A binder to this site on the MmcQ/YjbR family DNA-binding protein from Rhodobacterales faces two kinds of chemistry side by side. One helical stretch presents methionine, leucine and threonine side chains bordered by charged groups, while another presents acidic and basic residues around a histidine. Nonpolar surface generally benefits from being covered, whereas charged groups give up their water at a cost unless they find a partner. The binder examined here is a nanobody that meets this mixed surface with its CDR2 and CDR3 loops.

Target sequence: MTRAEFDTLCARHPGAVLSGPGELDAWKVGGKMFACFGHTDTRATNDDHAVVRCADAEMARMLIETGAAGKPAYFRGAWVRLDLAALDADEAAHRIAVSYDTIRAGLTKKAQAALPPRED

Starting nanobody sequence: QVQLVESVGGLVQPGDSLRLSCAASGPTFSKYNMAWFRQVPGKEREFVSHITWKGITFYADSVEGRFTISRDSAKRTVYLQMNTLAPEDTAAYYCAASRIFSDRFYLESRYDSWGQGTLVTVSS

The predicted pose of the binder on its target:
């Protein structure tokens, strides 16, 4: 899939915000990243890969070890790298939903209450 | 691609136990994630249990605490121990395998090898 298609899936989540100028290229909820694309201080975008959060480190390790996802360069533990060119829309939607839900659930109760309600 | 053959099922009474086995043929059993699904005629195939290549287990809510999945690498076999069987457990049981792990292991689309199925009947 393209970066633009991936962005469309991220934008559907309540309170999802794309990073602004001078920030790391990322989608955020409650100020925390749930998808990350760039790793440069020049703010250049990387449209080839996305880094997303798994439910826990065990899930991330199993995905990486079987080749379902890649190991990210700058993230540890429960994060995986997705090759967007090889990623279908159904798997992308699932990876984004898991990441978004995990990050949102880790926010303070006050921060969660300030977000739009979840719609299923 | 791995070939999968389930054991003969059976007719049992409510409260009984039954153990299913699934023998796998092929060179790489130790690398496969294994699962059991079941299907009542006229209904969709539903997830029962999953065991990863590393032995981590998952269960459908309807069977958790009653059913146990296990594997034996030496025998190239996965097992489903079914305890406290009820009429609602009557179904054709299918063994499934996948080389790539998915955290959506409850989806039949995540498996690329299937057994022919075996009938388990729990009398009412």
């Amino acid at each position: 899939m393209t970066r633009a298609e991936f962005d469309t899936l991220c934008a559907r989540h309540p309170g999802a915000v794309l990073s602004g100028p001078g920030e790391l290229d990322a989608w955020k909820v409650g100020g925390k990243m749930f998808a990350c694309f760039g790793h440069t201080d020049t703010r250049a975008t990387n449209d080839d890969h996305a880094v997303v959060r798994c439910a826990d480190a065990e899930m991330a390790r199993m995905l990486i070890e079987t080749g379902a996802a890649g190991k990210p360069a700058y993230f540890r533990g429960a994060w995986v790298r997705l090759d967007l060119a090889a990623l279908d829309a159904d798997e992308a939607a699932h990876r984004i939903a898991v990441s978004y839900d995990t990050i949102r659930a880790g926010l303070t109760k006050k921060a969660q209450a300030a977000l739009p309600p979840r719609e299923d | 691609q791995v070939q999968l053959v389930e054991s003969v099922g059976g007719l049992v009474q409510p409260g009984d136990s039954l153990r299913l086995s699934c023998a796998a043929s092929g060179p790489t059993f130790s690398k496969y994630n294994m699962a059991w699904f079941r299907q009542v005629p006229g209904k969709e195939r539903e997830f029962v249990s999953h065991i990863t290549w590393k032995g981590i287990t998952f269960y459908a809510d309807s069977v958790e605490g009653r059913f146990t999945i296990s594997r034996d690498s030496a025998k190239r076999t996965v097992y489903l121990q079914m305890n406290t069987l009820a009429p609602e457990d009557t179904a054709a049981y299918y063994c499934a395998a996948s080389r790539i792990f998915s955290d959506r292991f409850y989806l039949e689309s995540r498996y690329d090898s299937w057994g022919q199925g075996t009938l388990v009947t729990v009398s009412s």

All structures and binding effects described here are computed, and none has been measured. Residues are numbered sequentially along each chain, without an antibody numbering scheme. Every edit is made in the nanobody, and each variant is built on and compared with the template, the best design up to that point.

## Variant 1: F101→L + R104→Q

In the starting CDR3, F101 lies against the target's M59, M62, L63 and T66 and makes a backbone hydrogen bond to T66, while R104 forms salt bridges with target D90 and E91 and rests on H94. With F101→L + R104→Q, computed binding goes down sharply. The model no longer places the nanobody with confidence. Either the lost ring or the lost charge could be responsible, and the paired edits do not separate them.

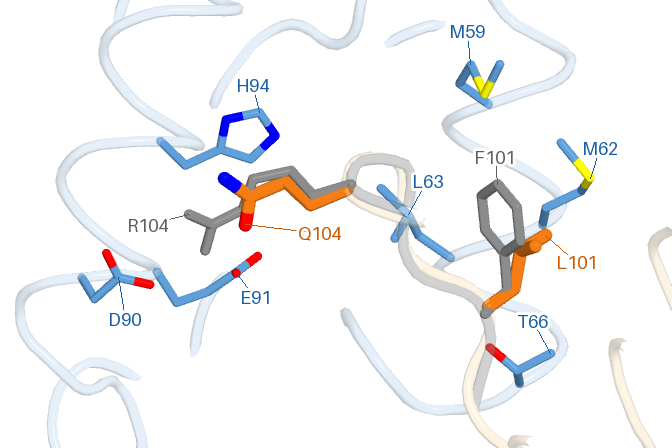
F101→L + R104→Q laid onto the template's pose, with old side chains in gray, new ones in orange, and target M59, M62, L63, T66, D90, E91 and H94 in blue. Here and below, any dashes link polar atoms that lie close in one sampled model; only those that persist from model to model count as bonds in the text.

## Variant 2: R99→P

R99→P replaces a CDR3 arginine that only grazes the target's T66. The result is a predicted gain, and this variant becomes the template. Proline is just as marginal a partner for T66, so its contacts do not explain the gain. Its ring restricts the backbone and may help hold the loop in a suitable shape.

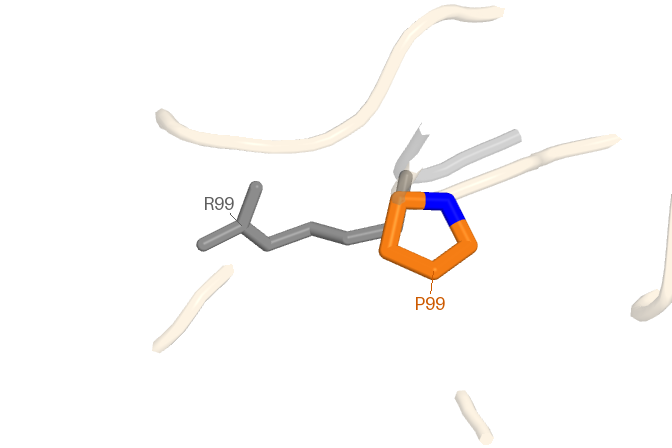
R99→P, with no target residue near enough to be drawn.

## Variant 3: F101→S + D103→A

F101→S + D103→A shortens two CDR3 side chains. In the template, F101 covers target M59, M62 and T66, while D103 lies against target H94, hydrogen bonds to it and forms a salt bridge with R95. By the model, this variant is far less likely to bind. No reliable arrangement of the complex emerges. Serine offers little nonpolar surface and alanine has no charge, but the cost cannot be divided between them.

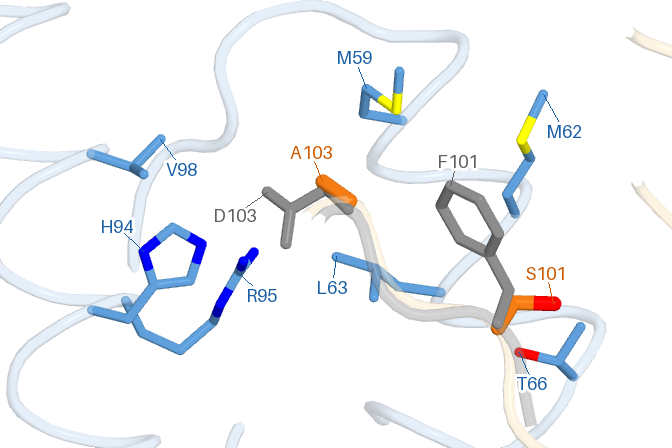
F101→S + D103→A superimposed on the template's pose, beside target M59, M62, L63, T66, H94, R95 and V98.

## Variant 4: D103→E

D103→E keeps the carboxylate that engages the target's H94 and R95 and lengthens its side chain by one methylene. The modelled interface deteriorates severely, and the nanobody's position becomes uncertain. Since the charge is unchanged, geometry is the likely cause: aspartate appears to hold its carboxylate at a distance that the longer glutamate cannot readily reproduce.

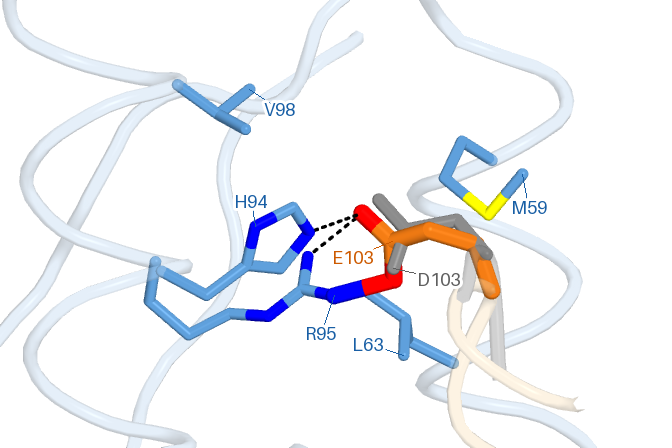
D103→E with target M59, L63, H94, R95 and V98.

## Variant 5: F101→Y

F101→Y adds a hydroxyl to the ring that sits on target M59, M62 and T66. A large predicted loss follows, with no dependable binding mode to inspect. The hydroxyl plausibly crowds this largely nonpolar patch or is buried without a hydrogen-bond partner. An aromatic ring alone does not seem to satisfy the position.

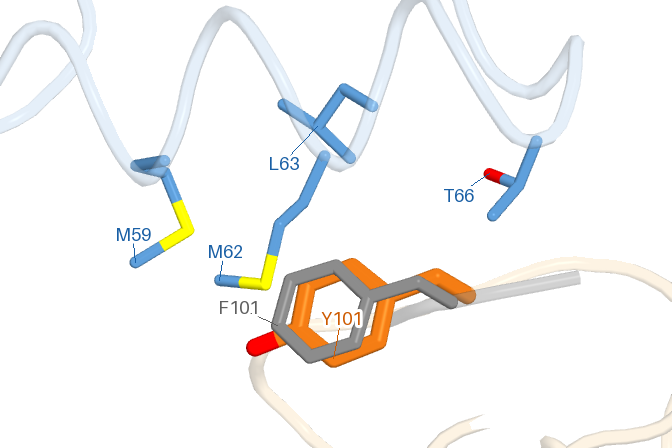
F101→Y among target M59, M62, L63 and T66.

## Variant 6: I100→A

The template's I100 contacts A68, in a loop of the target, and I100→A trims it to a methyl group. Computed binding goes down steeply. The model fails to settle on a complex, which suggests that the isoleucine does more than its modest contact implies. Its branched side chain may both cover A68 and support the neighbouring binder residue F101.

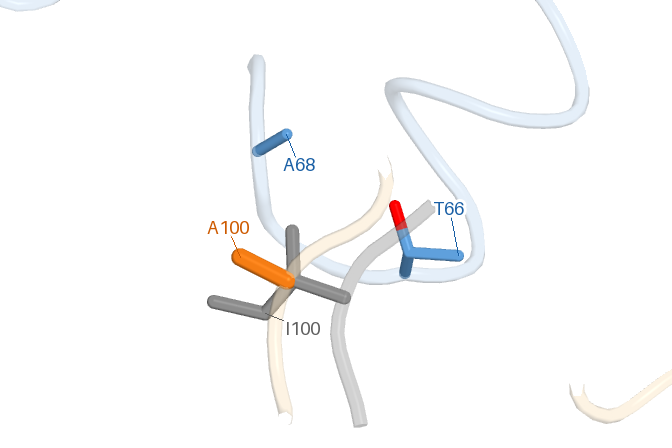
I100→A next to target T66 and A68.

## Variant 7: R110→Y

R110→Y puts a neutral aromatic residue in place of a CDR3 arginine that pairs with the target's D90 and E91. The variant is much less likely to bind, by the model, and has no well-defined placement. Tyrosine can donate a hydrogen bond but cannot form a salt bridge, so the acidic pair probably needs more positive charge than the binder's R104 supplies alone.

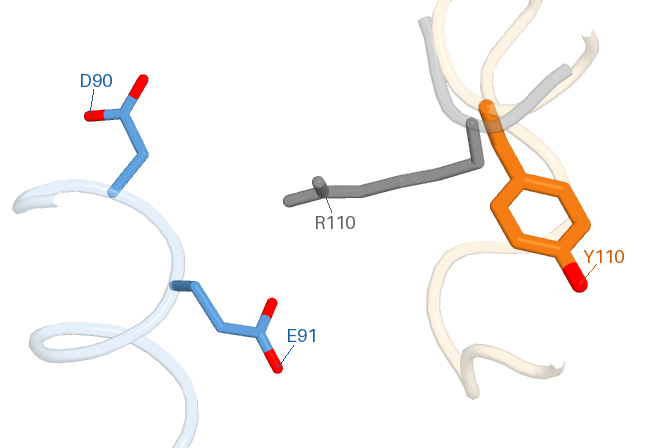
R110→Y opposite target D90 and E91.

## Variant 8: R104→N

R104→N alters the other arginine facing target D90 and E91, the one that also leans on H94. The predicted loss is large, and the complex cannot be modelled with confidence. Asparagine is short and neutral, so it presumably gives up both the attraction to the carboxylates and the reach needed to lie along the histidine.

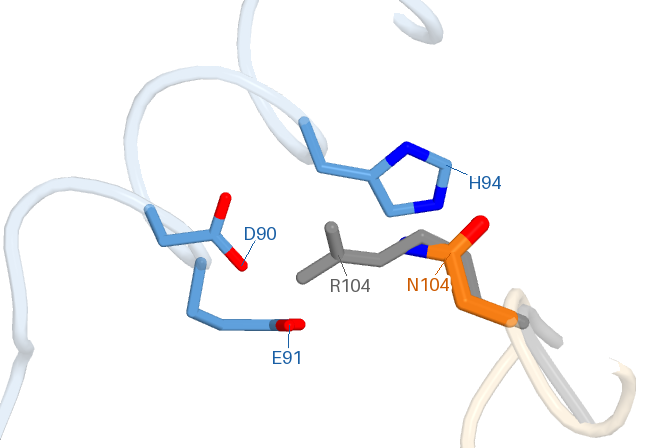
R104→N laid onto the template's pose, with target D90, E91 and H94.

## Variant 9: F58→V + R104→Q

F58→V + R104→Q changes a CDR2 ring that touches target M59 together with the arginine that meets target D90, E91 and H94. The modelled interface deteriorates greatly, leaving no trustworthy view of the new contacts. Removing the charge at 104 could suffice, given the asparagine result, so the effect of F58→V itself remains unknown.

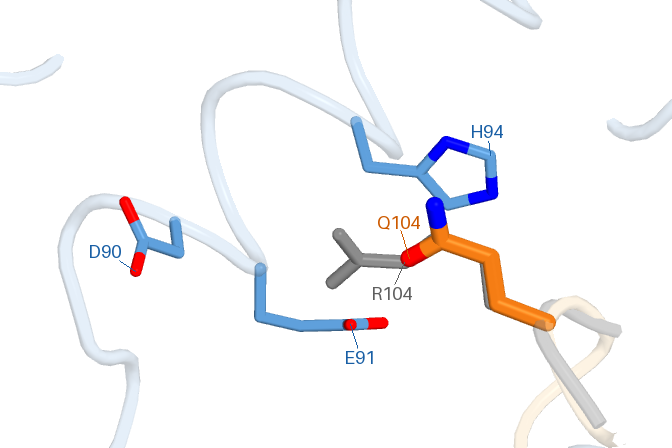
The R104→Q edit near target D90, E91 and H94.

## Variant 10: W53→F + K54→R

W53→F + K54→R makes two conservative exchanges in CDR2. W53 rests against the target's E65 and T66, and K54 forms a salt bridge with E65 while lying near the like charge of target R61. Computed binding goes up, and both edits join P99 in the template.

F53 retains E65 and T66 as partners and also reaches target M62. R54 keeps the salt bridge and now lies against R61, although the two positive charges remain close. The smaller ring may fit the helix more closely, and the flat guanidinium group may offer a better packing surface, but neither edit can be credited separately.

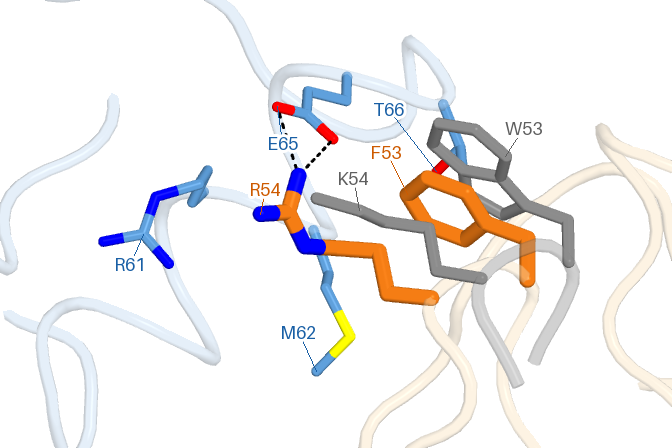
W53→F + K54→R with target R61, M62, E65 and T66.

## Variant 11: F53→R

F53→R exchanges the ring that contacts target M62, E65 and T66 for a flexible, positively charged chain. The outcome is a predicted loss. R53 only brushes E65 and T66 and no longer meets M62. Although E65 is acidic, no salt bridge with R53 appears, which suggests that this position is better used for packing than for charge pairing.

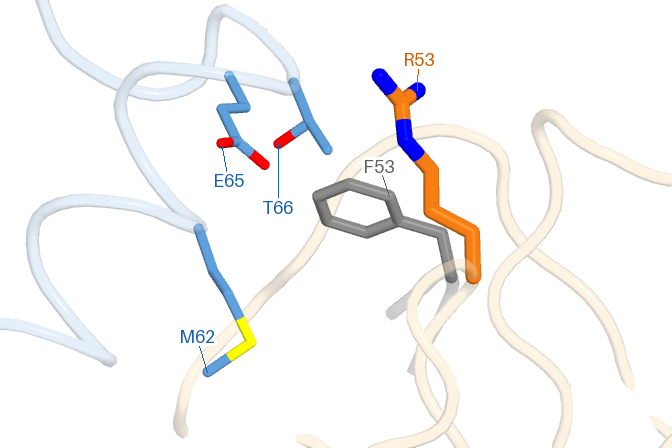
F53→R beside target M62, E65 and T66.

## Variant 12: N33→T

N33→T changes a CDR1 residue that has no persistent contact with the target. By the model, the variant is less likely to bind. Threonine makes no lasting contact either, so the interface offers no direct explanation. Its branched side chain might disturb the neighbouring loops of the nanobody.

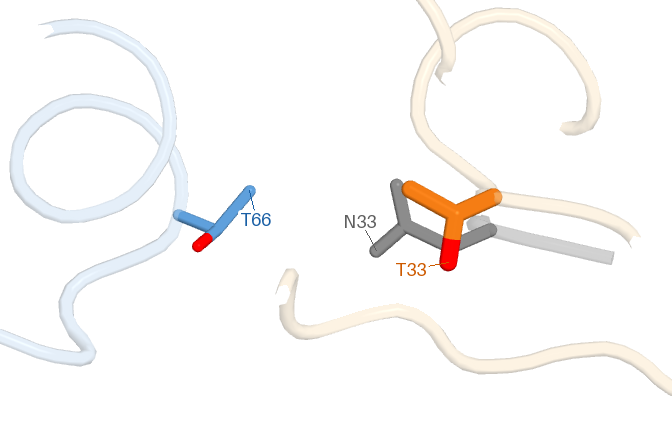
N33→T, shown with target T66.

## Variant 13: F53→V

F53→V keeps a nonpolar residue where phenylalanine covers target M62, E65 and T66, but makes it small and branched. Computed binding goes down by a wide margin. V53 holds no consistent contact with the target, probably because it is too short to span the distance to the helix.

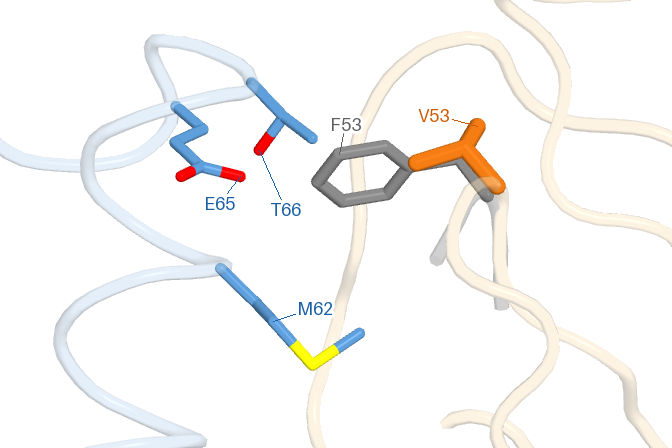
F53→V and target M62, E65 and T66.

## Variant 14: R104→I

R104→I substitutes a hydrocarbon side chain for the arginine that bridges to target D90 and E91 and lies along H94. This brings a large predicted loss, and no convincing orientation is found. Isoleucine offers nothing to the carboxylates. Polar and nonpolar replacements thus fare alike, which points to arginine's charge, its length, or both.

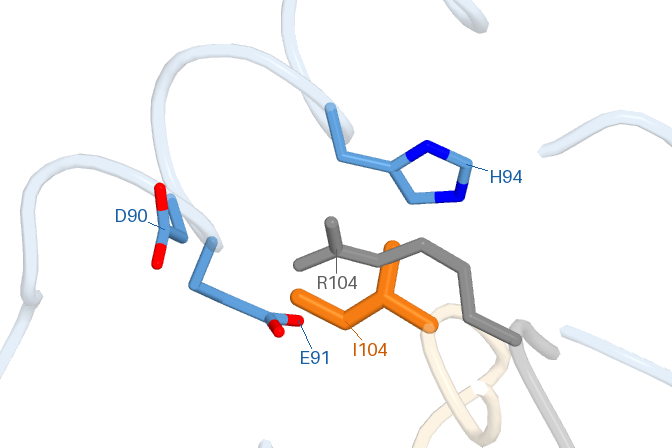
R104→I facing target D90, E91 and H94.

## Variant 15: F105→P

F105→P replaces a CDR3 phenylalanine that does not steadily engage the target. The modelled interface improves, and P105 is carried into the template. The proline also stays out of regular contact, so direct interactions do not account for the gain. As at position 99, a restricted backbone may favor the bound shape of the loop, here just beside the binder's D103 and R104.

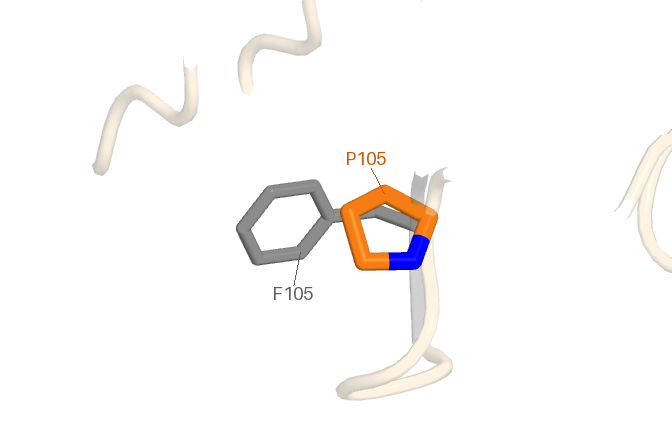
F105→P, with no target residue within drawing range.

## Variant 16: F53→L + D103→E

F53→L + D103→E alters both the ring on target M62, E65 and T66 and the aspartate paired with target H94 and R95. The model makes this variant far less likely to bind and gives it no assured position. D103→E causes a large predicted loss by itself on an earlier template, so this result says little about leucine.

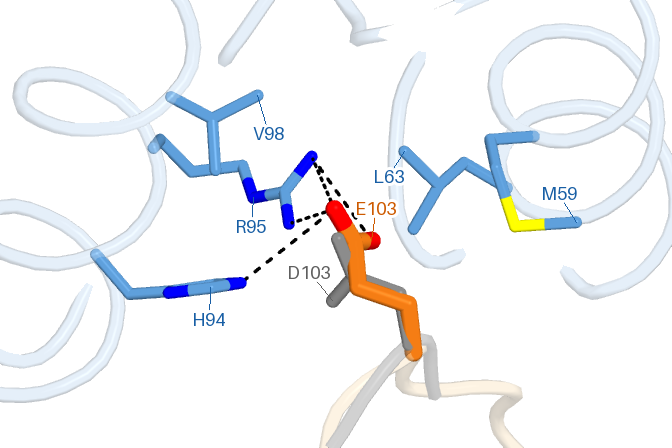
The D103→E edit alongside target M59, L63, H94, R95 and V98.

## Variant 17: F53→L

Here F53→L is made alone, placing an aliphatic side chain where the ring meets target M62, E65 and T66. The modelled interface deteriorates markedly. L53 loses M62 and makes only glancing contact with E65 and T66. Together with the valine and arginine results, this suggests that the position needs a broad, flat aromatic face, for which neither hydrophobicity nor length is a substitute.

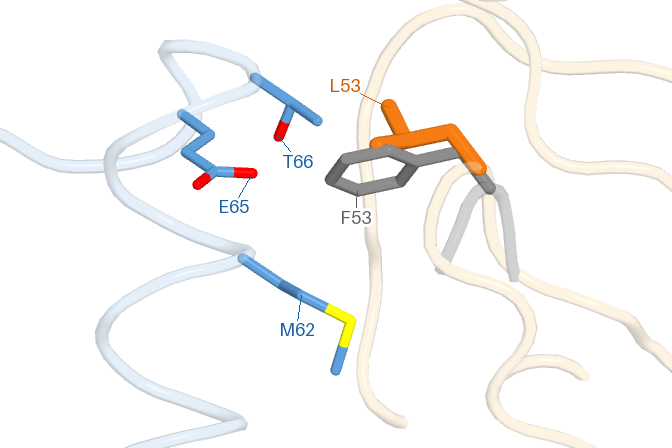
F53→L near target M62, E65 and T66.

## Variant 18: I56→T + D103→S

I56→T + D103→S introduces two small hydroxyl-bearing residues. In the template, I56 of CDR2 lies against target E58 and M62, and D103 engages target H94 and R95. Computed binding goes down drastically, and the model yields no reliable complex. Threonine reduces the nonpolar surface offered to M62 and serine cannot form a salt bridge with R95, so either edit or both may be responsible.

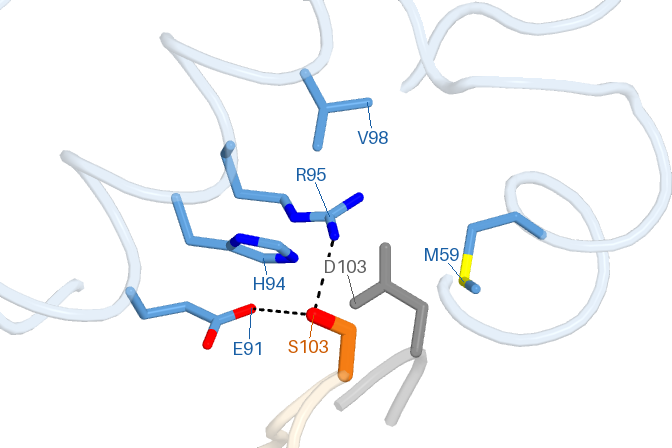
The D103→S edit with target M59, E91, H94, R95 and V98.

## The resulting design

The best design overall is variant 15, which carries W53→F + K54→R + R99→P + F105→P. It shows a large predicted gain over the starting nanobody, although its interface is modelled with only moderate confidence.

Final nanobody sequence: QVQLVESVGGLVQPGDSLRLSCAASGPTFSKYNMAWFRQVPGKEREFVSHITFRGITFYADSVEGRFTISRDSAKRTVYLQMNTLAPEDTAAYYCAASPIFSDRPYLESRYDSWGQGTLVTVSS

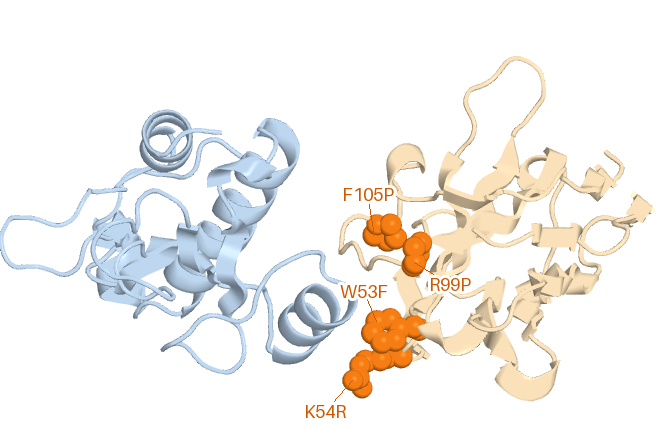
The whole final complex, with the target in pale blue, the nanobody in pale orange and the side chains that differ from the start as orange spheres.

## What the predictions favor

Over the methionine-bearing helix, the predictions favor closely fitted nonpolar side chains. Binder F101 covers target M59, M62, L63 and T66 and keeps its backbone hydrogen bond to T66, while I100 supplies bulk against target A68. Binder position 53 is best served by an aromatic ring across M62, E65 and T66, and the preferred combination is F53 with R54, which pairs with target E65 and, in the final model, touches M62. Binder T52 and I56 also rest on M62, though their individual contributions are untested.

On the charged part of the site, the predictions favor complementary charges at a suitable reach. This means aspartate at binder position 103 for target H94 and R95, arginine at 104 for D90, E91 and H94, and arginine at 110, which pairs with E91 in the final model. Proline is favored at binder positions 99 and 105, which have little or no contact with the target, possibly because it steadies CDR3.

The predictions argue against neutral residues at binder positions 104 and 110, a longer acid at 103, a hydroxyl on the ring at 101, truncation at 100, aliphatic residues or arginine at 53, and threonine at 33. At the CDR3 contacts in particular, chemical similarity is a poor guide, since one added methylene or hydroxyl is enough to produce a large predicted loss.